Client: My target is an excisionase family DNA binding protein from Pseudonocardiaceae: MSLEVLNNSIRDDRVEPEDEPCRTDLPRPIVLTVKEACQVLRISRWTLYDLIRARAIETITIGRSRRIPVSSVSKYIERRLAEDLQ

The starting nanobody is: QVQLVESGGGLVQTGGSLRLSCAASGRTSSINVMGWFRQAPGKEREFVSSIAVSAGYPFYANSVKGRFTISRDNAKNTVYLQMNSLKAEDTAVYYCAALRLSRGSGGRLEYSVYWGQGTQVTVSS

The predicted pose of the binder on its target:
Amino acid sequence: MSLEVLNNSIRDDRVEPEDEPCRTDLPRPIVLTVKEACQVLRISRWTLYDLIRARAIETITIGRSRRIPVSSVSKYIERRLAEDLQ
Amino acid sequence: QVQLVESGGGLVQTGGSLRLSCAASGRTSSINVMGWFRQAPGKEREFVSSIAVSAGYPFYANSVKGRFTISRDNAKNTVYLQMNSLKAEDTAVYYCAALRLSRGSGGRLEYSVYWGQGTQVTVSS
Repeated sequence: MSLEVLNNSIRDDRVEPEDEPCRTDLPRPIVLTVKEACQVLRISRWTLYDLIRARAIETITIGRSRRIPVSSVSKYIERRLAEDLQ
Repeated sequence: QVQLVESGGGLVQTGGSLRLSCAASGRTSSINVMGWFRQAPGKEREFVSSIAVSAGYPFYANSVKGRFTISRDNAKNTVYLQMNSLKAEDTAVYYCAALRLSRGSGGRLEYSVYWGQGTQVTVSS
């Protein structure tokens, strides 16, 4: 399965320059782009930004770009599931 | 709406392995995340692991990382938790959970959480 390359034609067409491959041993990214976070949670950007605005998912800035730490996604999932406990 | 049925619990010795299953039925097409929590006697229910369903992206509590593996069979709407190197501290009732995000009336973001009935895991020396 290889559905990774999808040109998103919404407002933001910018394609980041491709980094050189550092080809081995790199751990999985500890932060996600907005697009990646949407793919992980299977939600729209609109929904992701609602969650960010509600402070349900914390984000950081790297350079001029918003990034979503994997830990923030994990904490969101944990919290949502836990809030329905007795 | 959504029903979750766990199976695979039981009694095992320290160092052993078990594989839990959670089958989802009903309106499963919009489930965003499935996962596992556990509750030992006298303790609060705690997060164990979850998987983002569409991407297959796993998350783990630190206490189980490296020992437990979560996976999903998309065709069967079933999530598995492979538990290896079990310790006495892993003794608990394990609950499957599912999270759905949706837009309600007026466009407001809503969420729904579904729980299974739980399956007992007992680890003895």

How does it sit?

Consultant: All structures and binding effects here are computed, not measured. Numbering runs sequentially along each chain, without an antibody scheme.

In the binder's CDR1, N32 hydrogen-bonds to the backbone of target L41 and R42. CDR2 covers target V40, and its F59 lies against target V70, V73, S74 and I77. In CDR3, R103 engages target W46, T47 and D50, with leucines packing alongside. Framework residues F37, R45 and W115 cover the target helix around L81 and L85.

Client: What do S54->G and Y57->N do in the first round?

Consultant: Predicted binding is weaker. In the parent, meaning the best design so far, S54 rests on target R42 and Y57 on target V40 and V70. The variant has no reliable pose, but shrinking the tyrosine plausibly uncovers those valines.

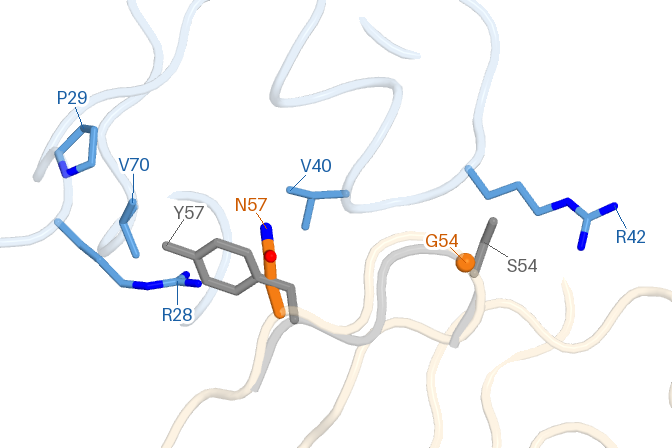
Y57->N and S54->G are overlaid on the parent's pose near target V40, R42 and V70, with old side chains gray, new ones orange and target residues blue. Dashes in these pictures mark polar contacts in a single prediction; the text counts only contacts that most of the models share.

Client: And L99->T with L109->I?

Consultant: That scores far below the parent. L99 packed against target R80, and L109 against target T47 and L51. Both replacements branch close to the backbone and may fit poorly, though there is no dependable pose to check.

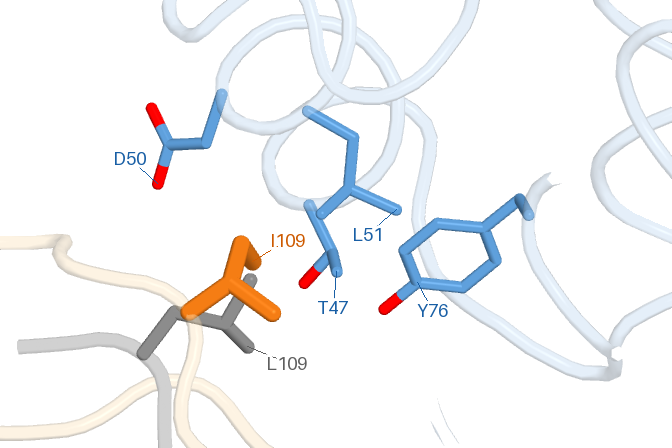
L109->I is overlaid on the parent's pose beside target T47 and L51.

Client: What about A97->V and Y111->H?

Consultant: Predicted affinity increases greatly, and this becomes the parent. A97 only grazed target L81, whereas valine packs against it, probably filling a hydrophobic gap. H111 keeps the tyrosine's contact with target R80. The pose also shifts, so neither edit can take sole credit.

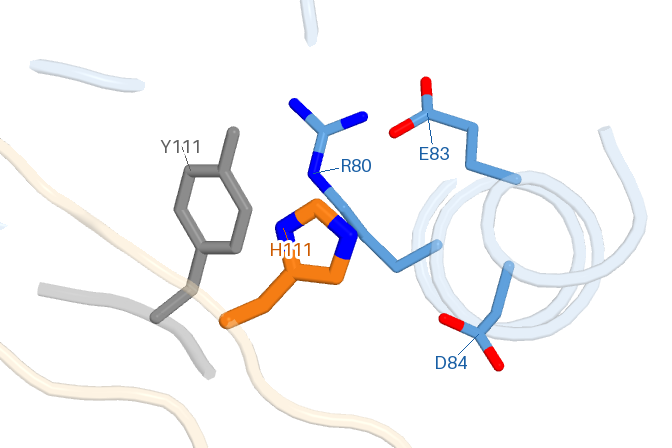
Y111->H is shown with target R80, E83 and D84.

Client: How do A55->V and Y57->M fare?

Consultant: The modelled interface improves, and both carry forward. V55 reaches target Q39 as well as V40, while M57 keeps target V40 but gives up V70. Hydrogen bonds appear from binder I31's backbone to target R42 and from binder S54 to target V40's backbone, suggesting the loops settle more closely.

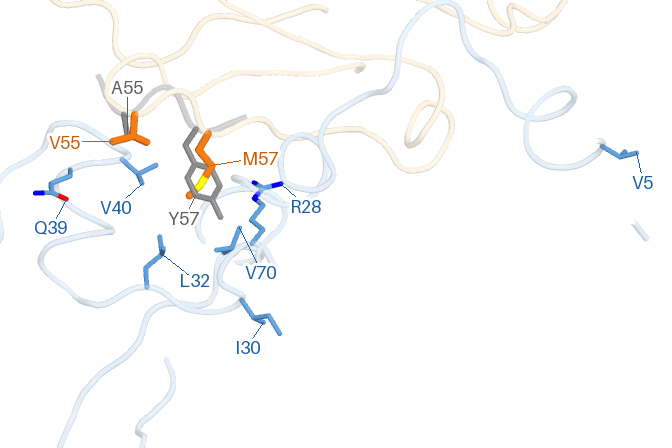
Y57->M and A55->V appear near target Q39, V40 and V70.

Client: What happens with V53->Q, F59->Q, L101->D and R103->H?

Consultant: The predicted effect is strongly negative, and no clear pose emerges. V53 and R103 made only marginal contact in this parent, but F59 covered the target's V70 to I77 patch and L101 met target I43. Making those two hydrophobic residues polar is the likelier cost.

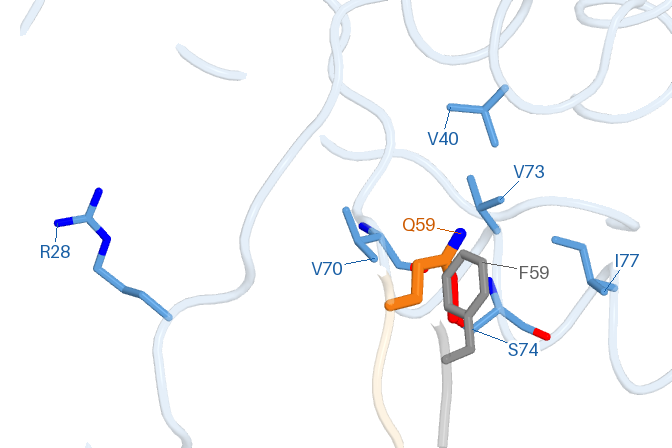
F59->Q is shown with target V70, V73, S74 and I77.

Client: And S30->F with S50->K?

Consultant: Predicted affinity decreases. F30 loses serine's faint contact with target R42. Where S50 just brushed target I77, lysine packs there, hydrogen-bonds to target S74 and forms a salt bridge with E78. However, binder F47 loses target E78, F59 loses target I77, and S54 loses its bond to target V40. The new contacts may displace more useful ones.

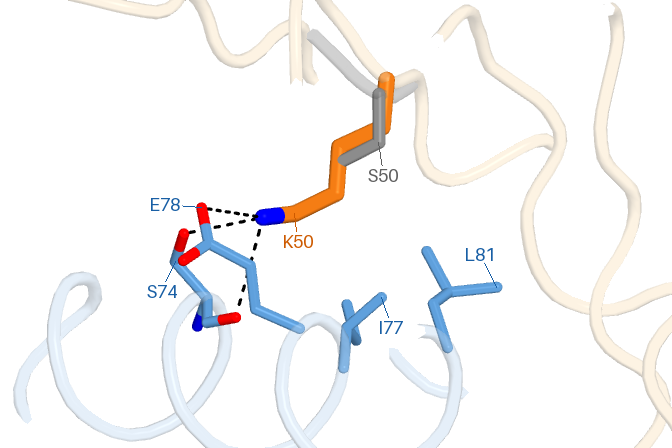
S50->K appears beside target S74, I77 and E78.

Client: What of V55->T, F59->A, L109->D and V113->T?

Consultant: Predicted binding is much weaker, with no trustworthy pose. All four were hydrophobic contacts, with target V40, I77, L51 and L81 respectively among their partners. Smaller or more polar replacements probably sacrifice that packing, and aspartate may also repel target D50.

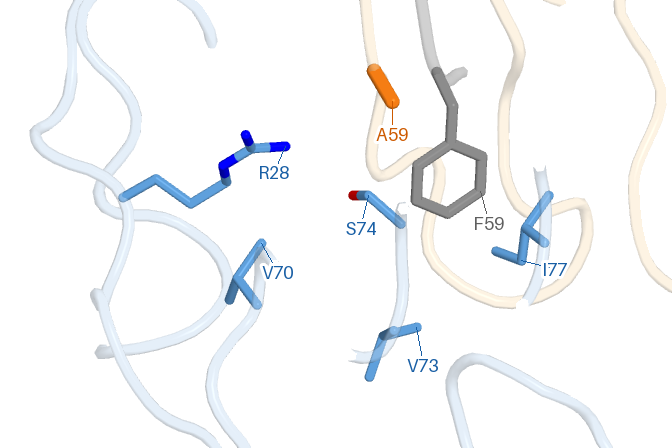
F59->A is drawn with target V70, V73, S74 and I77.

Client: How does a round of S50->T, S54->A, G104->D and L109->P go?

Consultant: It scores above the parent, and all four are kept. T50 packs against target I77, which serine scarcely reached. A54 stays on target R42 without serine's hydrogen bonds. P109 adds target D50 to leucine's T47 and L51, while position 104 has no steady contact before or after. Binder L101 also gains target L41 and Y76, and R103 gains target W46. Proline may stiffen CDR3 helpfully, but its share isn't isolated.

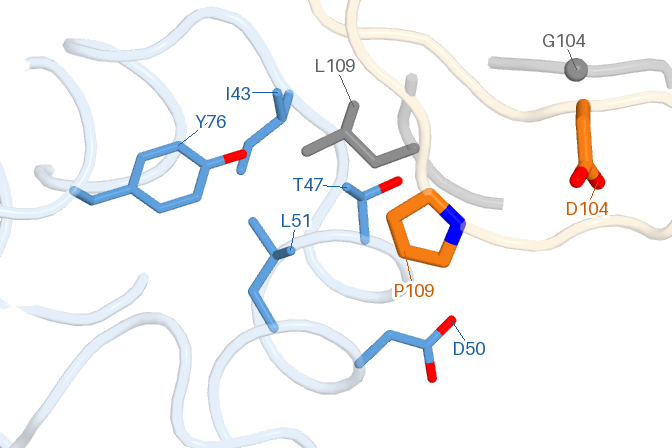
L109->P and G104->D are shown with target T47, D50 and L51.

Client: What about H111->K and V113->F?

Consultant: The modelled interface deteriorates sharply. K111 loses histidine's contact with target R80, which F113 picks up alongside target L81 and D84. Binder R103 comes off target W46, and P109 off target T47 and D50, so the pair may dislodge CDR3.

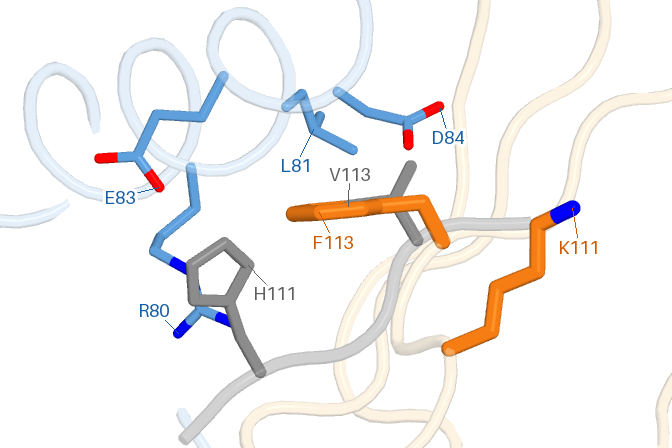
V113->F and H111->K appear near target R80, L81 and D84.

Client: And V53->I with V55->A?

Consultant: Predicted binding is essentially unchanged, so the parent stays. Neither residue at 53 has a steady contact, and A55 keeps target V40 while dropping Q39. That extra contact seems to matter little.

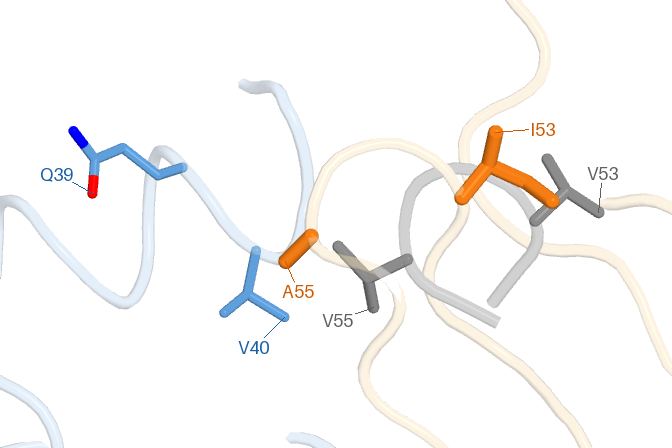
V55->A and V53->I are drawn with target Q39 and V40.

Client: What comes of A54->Q, F59->T, L99->Y and L101->E?

Consultant: Predicted affinity decreases steeply, and the variant cannot be placed reliably. A54 met target R42, and L99 target R80 and L81. Likely costs are removing F59's ring from target V70 and I77, and putting a charge where L101 met target L41, I43 and Y76.

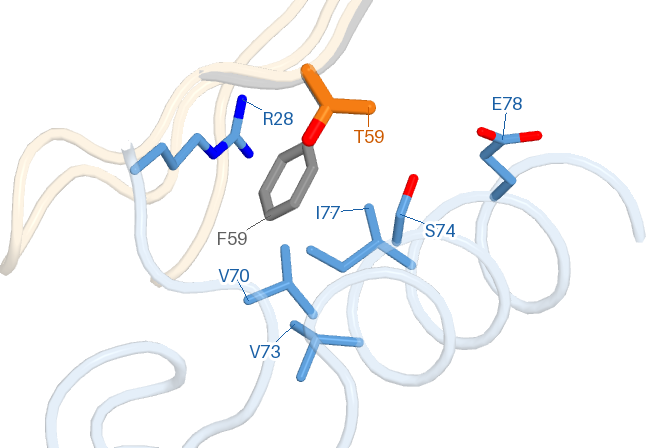
F59->T is overlaid on the parent's pose near target V70, S74 and I77.

Client: How about T50->V and G107->R?

Consultant: They score far below the parent. Valine loosens threonine's contact with target I77. G107 lay lightly by target W46 and D50, and arginine there approaches target R53, probably causing repulsion. Binder L101 also loses target L41, and R103 loses target W46.

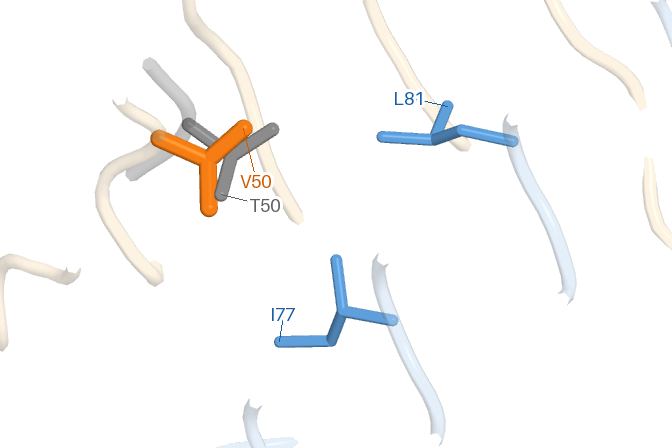
T50->V is shown beside target I77 and L81.

Client: And T50->R with H111->R?

Consultant: Predicted binding is far weaker. T50 sat against target I77, and H111 against target R80. Without a credible pose I can only infer that one arginine crowds a tight site and the other meets a like charge.

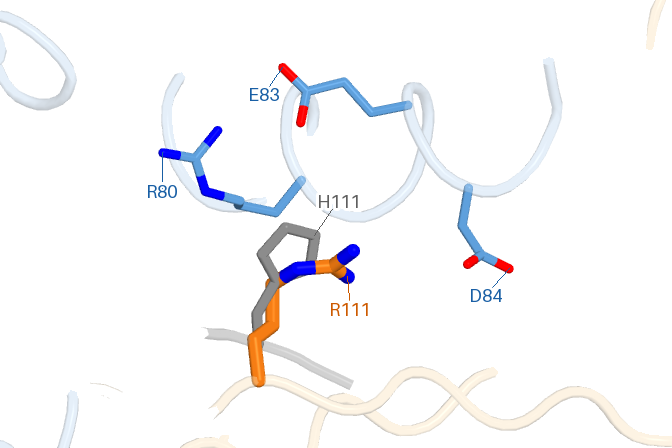
H111->R is overlaid on the parent's pose near target R80, E83 and D84.

Client: What do I31->V, N32->D, A98->V and G107->P do?

Consultant: Their predicted effect is very negative. Positions 31 and 98 remain marginal, and P107 now packs against target D50. D32 trades asparagine's bonds to the backbone of target L41 and R42 for a salt bridge with R42; aspartate's inability to donate hydrogen bonds may matter. The pose shifts, taking binder L101 off target I43 and Y76 and bringing R103 near the target's positive R42.

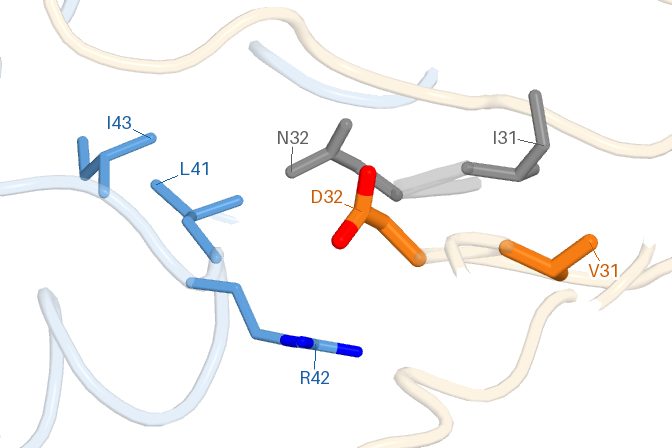
N32->D and I31->V appear with target L41, R42 and I43.

Client: What about S30->M and R103->M?

Consultant: The modelled interface deteriorates greatly. M30 loses only a faint touch on target R42. M103 rests on target T47, but arginine's hydrogen bond there, its packing against W46 and its salt bridge with D50 are gone, which is probably the main cost. Binder T50 also loses target I77.

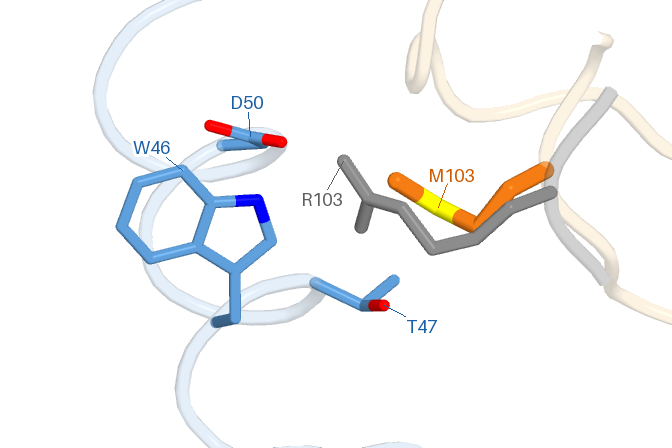
R103->M is drawn with target W46, T47 and D50.

Client: And S30->G with F59->Y?

Consultant: Predicted affinity decreases sharply. Position 30 still skims target R42, though binder S29 loses its backbone bond to it. Y59 retains only target S74, losing V70 and I77. The hydroxyl may suit that hydrophobic patch poorly, and glycine may loosen CDR1.

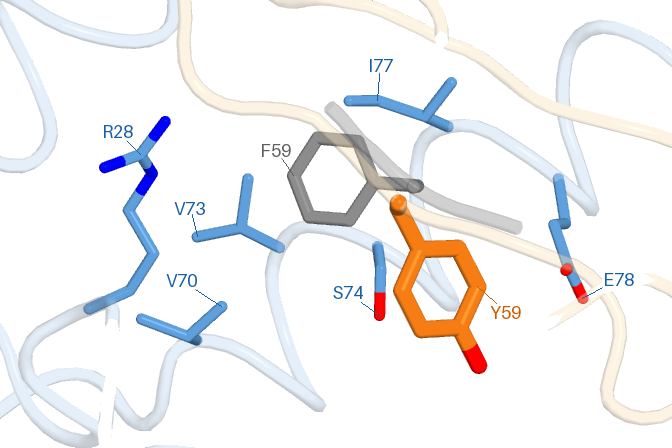
F59->Y is shown near target V70, S74 and I77.

Client: How do F59->L and R103->L fare?

Consultant: The pair scores far below the parent, with no convincing pose. Leucine lacks F59's broad face for target V70, S74 and I77, and cannot make R103's polar bonds to target T47 and D50. Hydrophobicity alone appears insufficient at one or both sites.

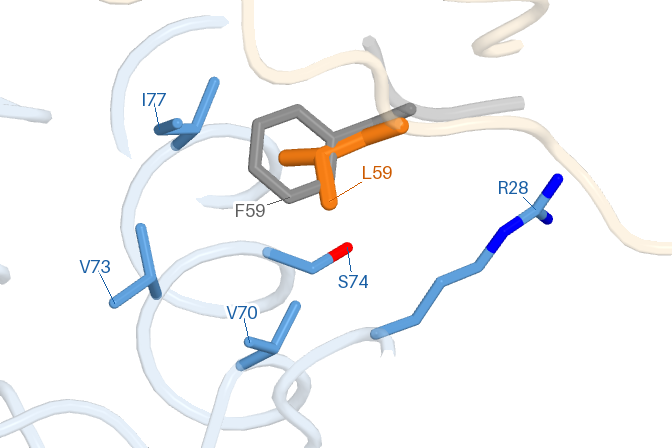
F59->L appears beside target V70, S74 and I77.

Client: What happens with A54->W and G107->M?

Consultant: The predicted effect is negative. W54 keeps alanine's contact with target R42, and M107 reaches the target's own A54. The pose shifts, perhaps to accommodate the bulk: binder N32 loses its bond to target R42, L101 leaves target Y76, and R103 moves from target W46 to I43 and S44.

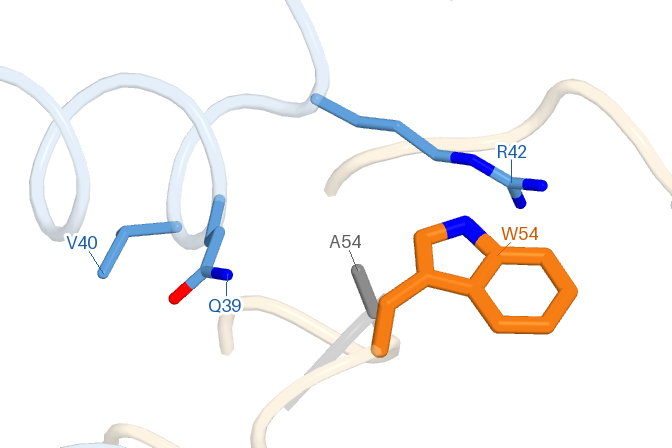
A54->W is drawn with target Q39, V40 and R42.

Client: And S29->D, I31->Q, R103->H and P109->F?

Consultant: That scores about level with the parent, which is retained. The backbone bond to target R42 passes from binder position 29 to S30, and position 31 stays peripheral. H103 keeps the hydrogen bond to target T47 but loses W46 and D50. F109 holds target T47 and L51 and swaps D50 for I43, possibly compensating.

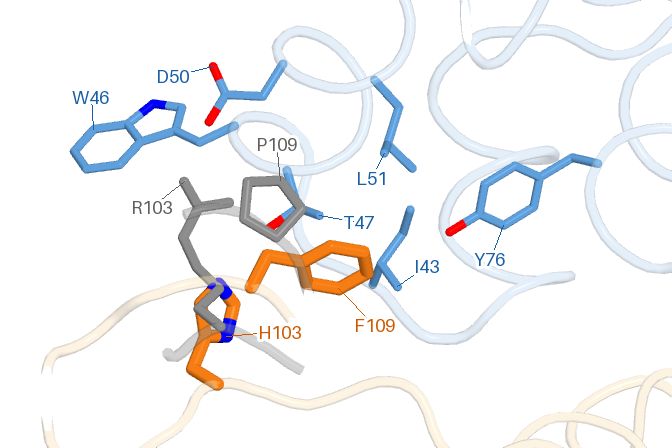
P109->F and R103->H are shown with target I43, W46, T47, D50 and L51.

Client: Which design is best overall?

Consultant: The one from round eight, whose predicted binding is far stronger than the start's. It carries S50->T, S54->A, A55->V, Y57->M, A97->V, G104->D, L109->P and Y111->H: QVQLVESGGGLVQTGGSLRLSCAASGRTSSINVMGWFRQAPGKEREFVSTIAVAVGMPFYANSVKGRFTISRDNAKNTVYLQMNSLKAEDTAVYYCVALRLSRDSGGRPEHSVYWGQGTQVTVSS

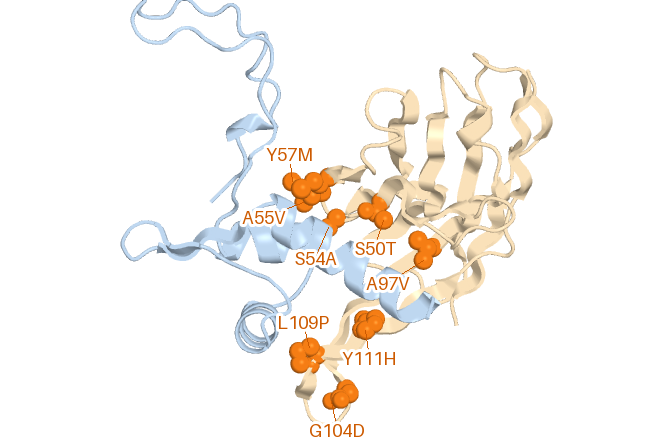
The final complex has the target in pale blue and the binder in pale orange, with side chains that differ from the start as orange spheres.

Client: So what does this target want from a binder?

Consultant: The predictions favor closely fitted, mostly hydrophobic packing: binder F59 on target V70 and I77, L101 on target L41, I43 and Y76, and M57 on target V40. Binder V97, L99 and V113 surround target L81, with H111 on target R80 and the framework over target L85. Compact threonine suits binder position 50, and proline, or possibly phenylalanine, suits 109.

They also favor hydrogen-bond donors: binder N32 for the backbone of target L41 and R42, and R103 for target T47 and D50, although histidine at 103 is tolerated in one combination.

They disfavor replacing F59, acids at 101, long positive side chains at 50 or 111, and bulk at 107. Those edits all come with others, so individual blame is an inference. Throughout, a new contact, even a salt bridge, tends not to pay when it unseats the surrounding packing.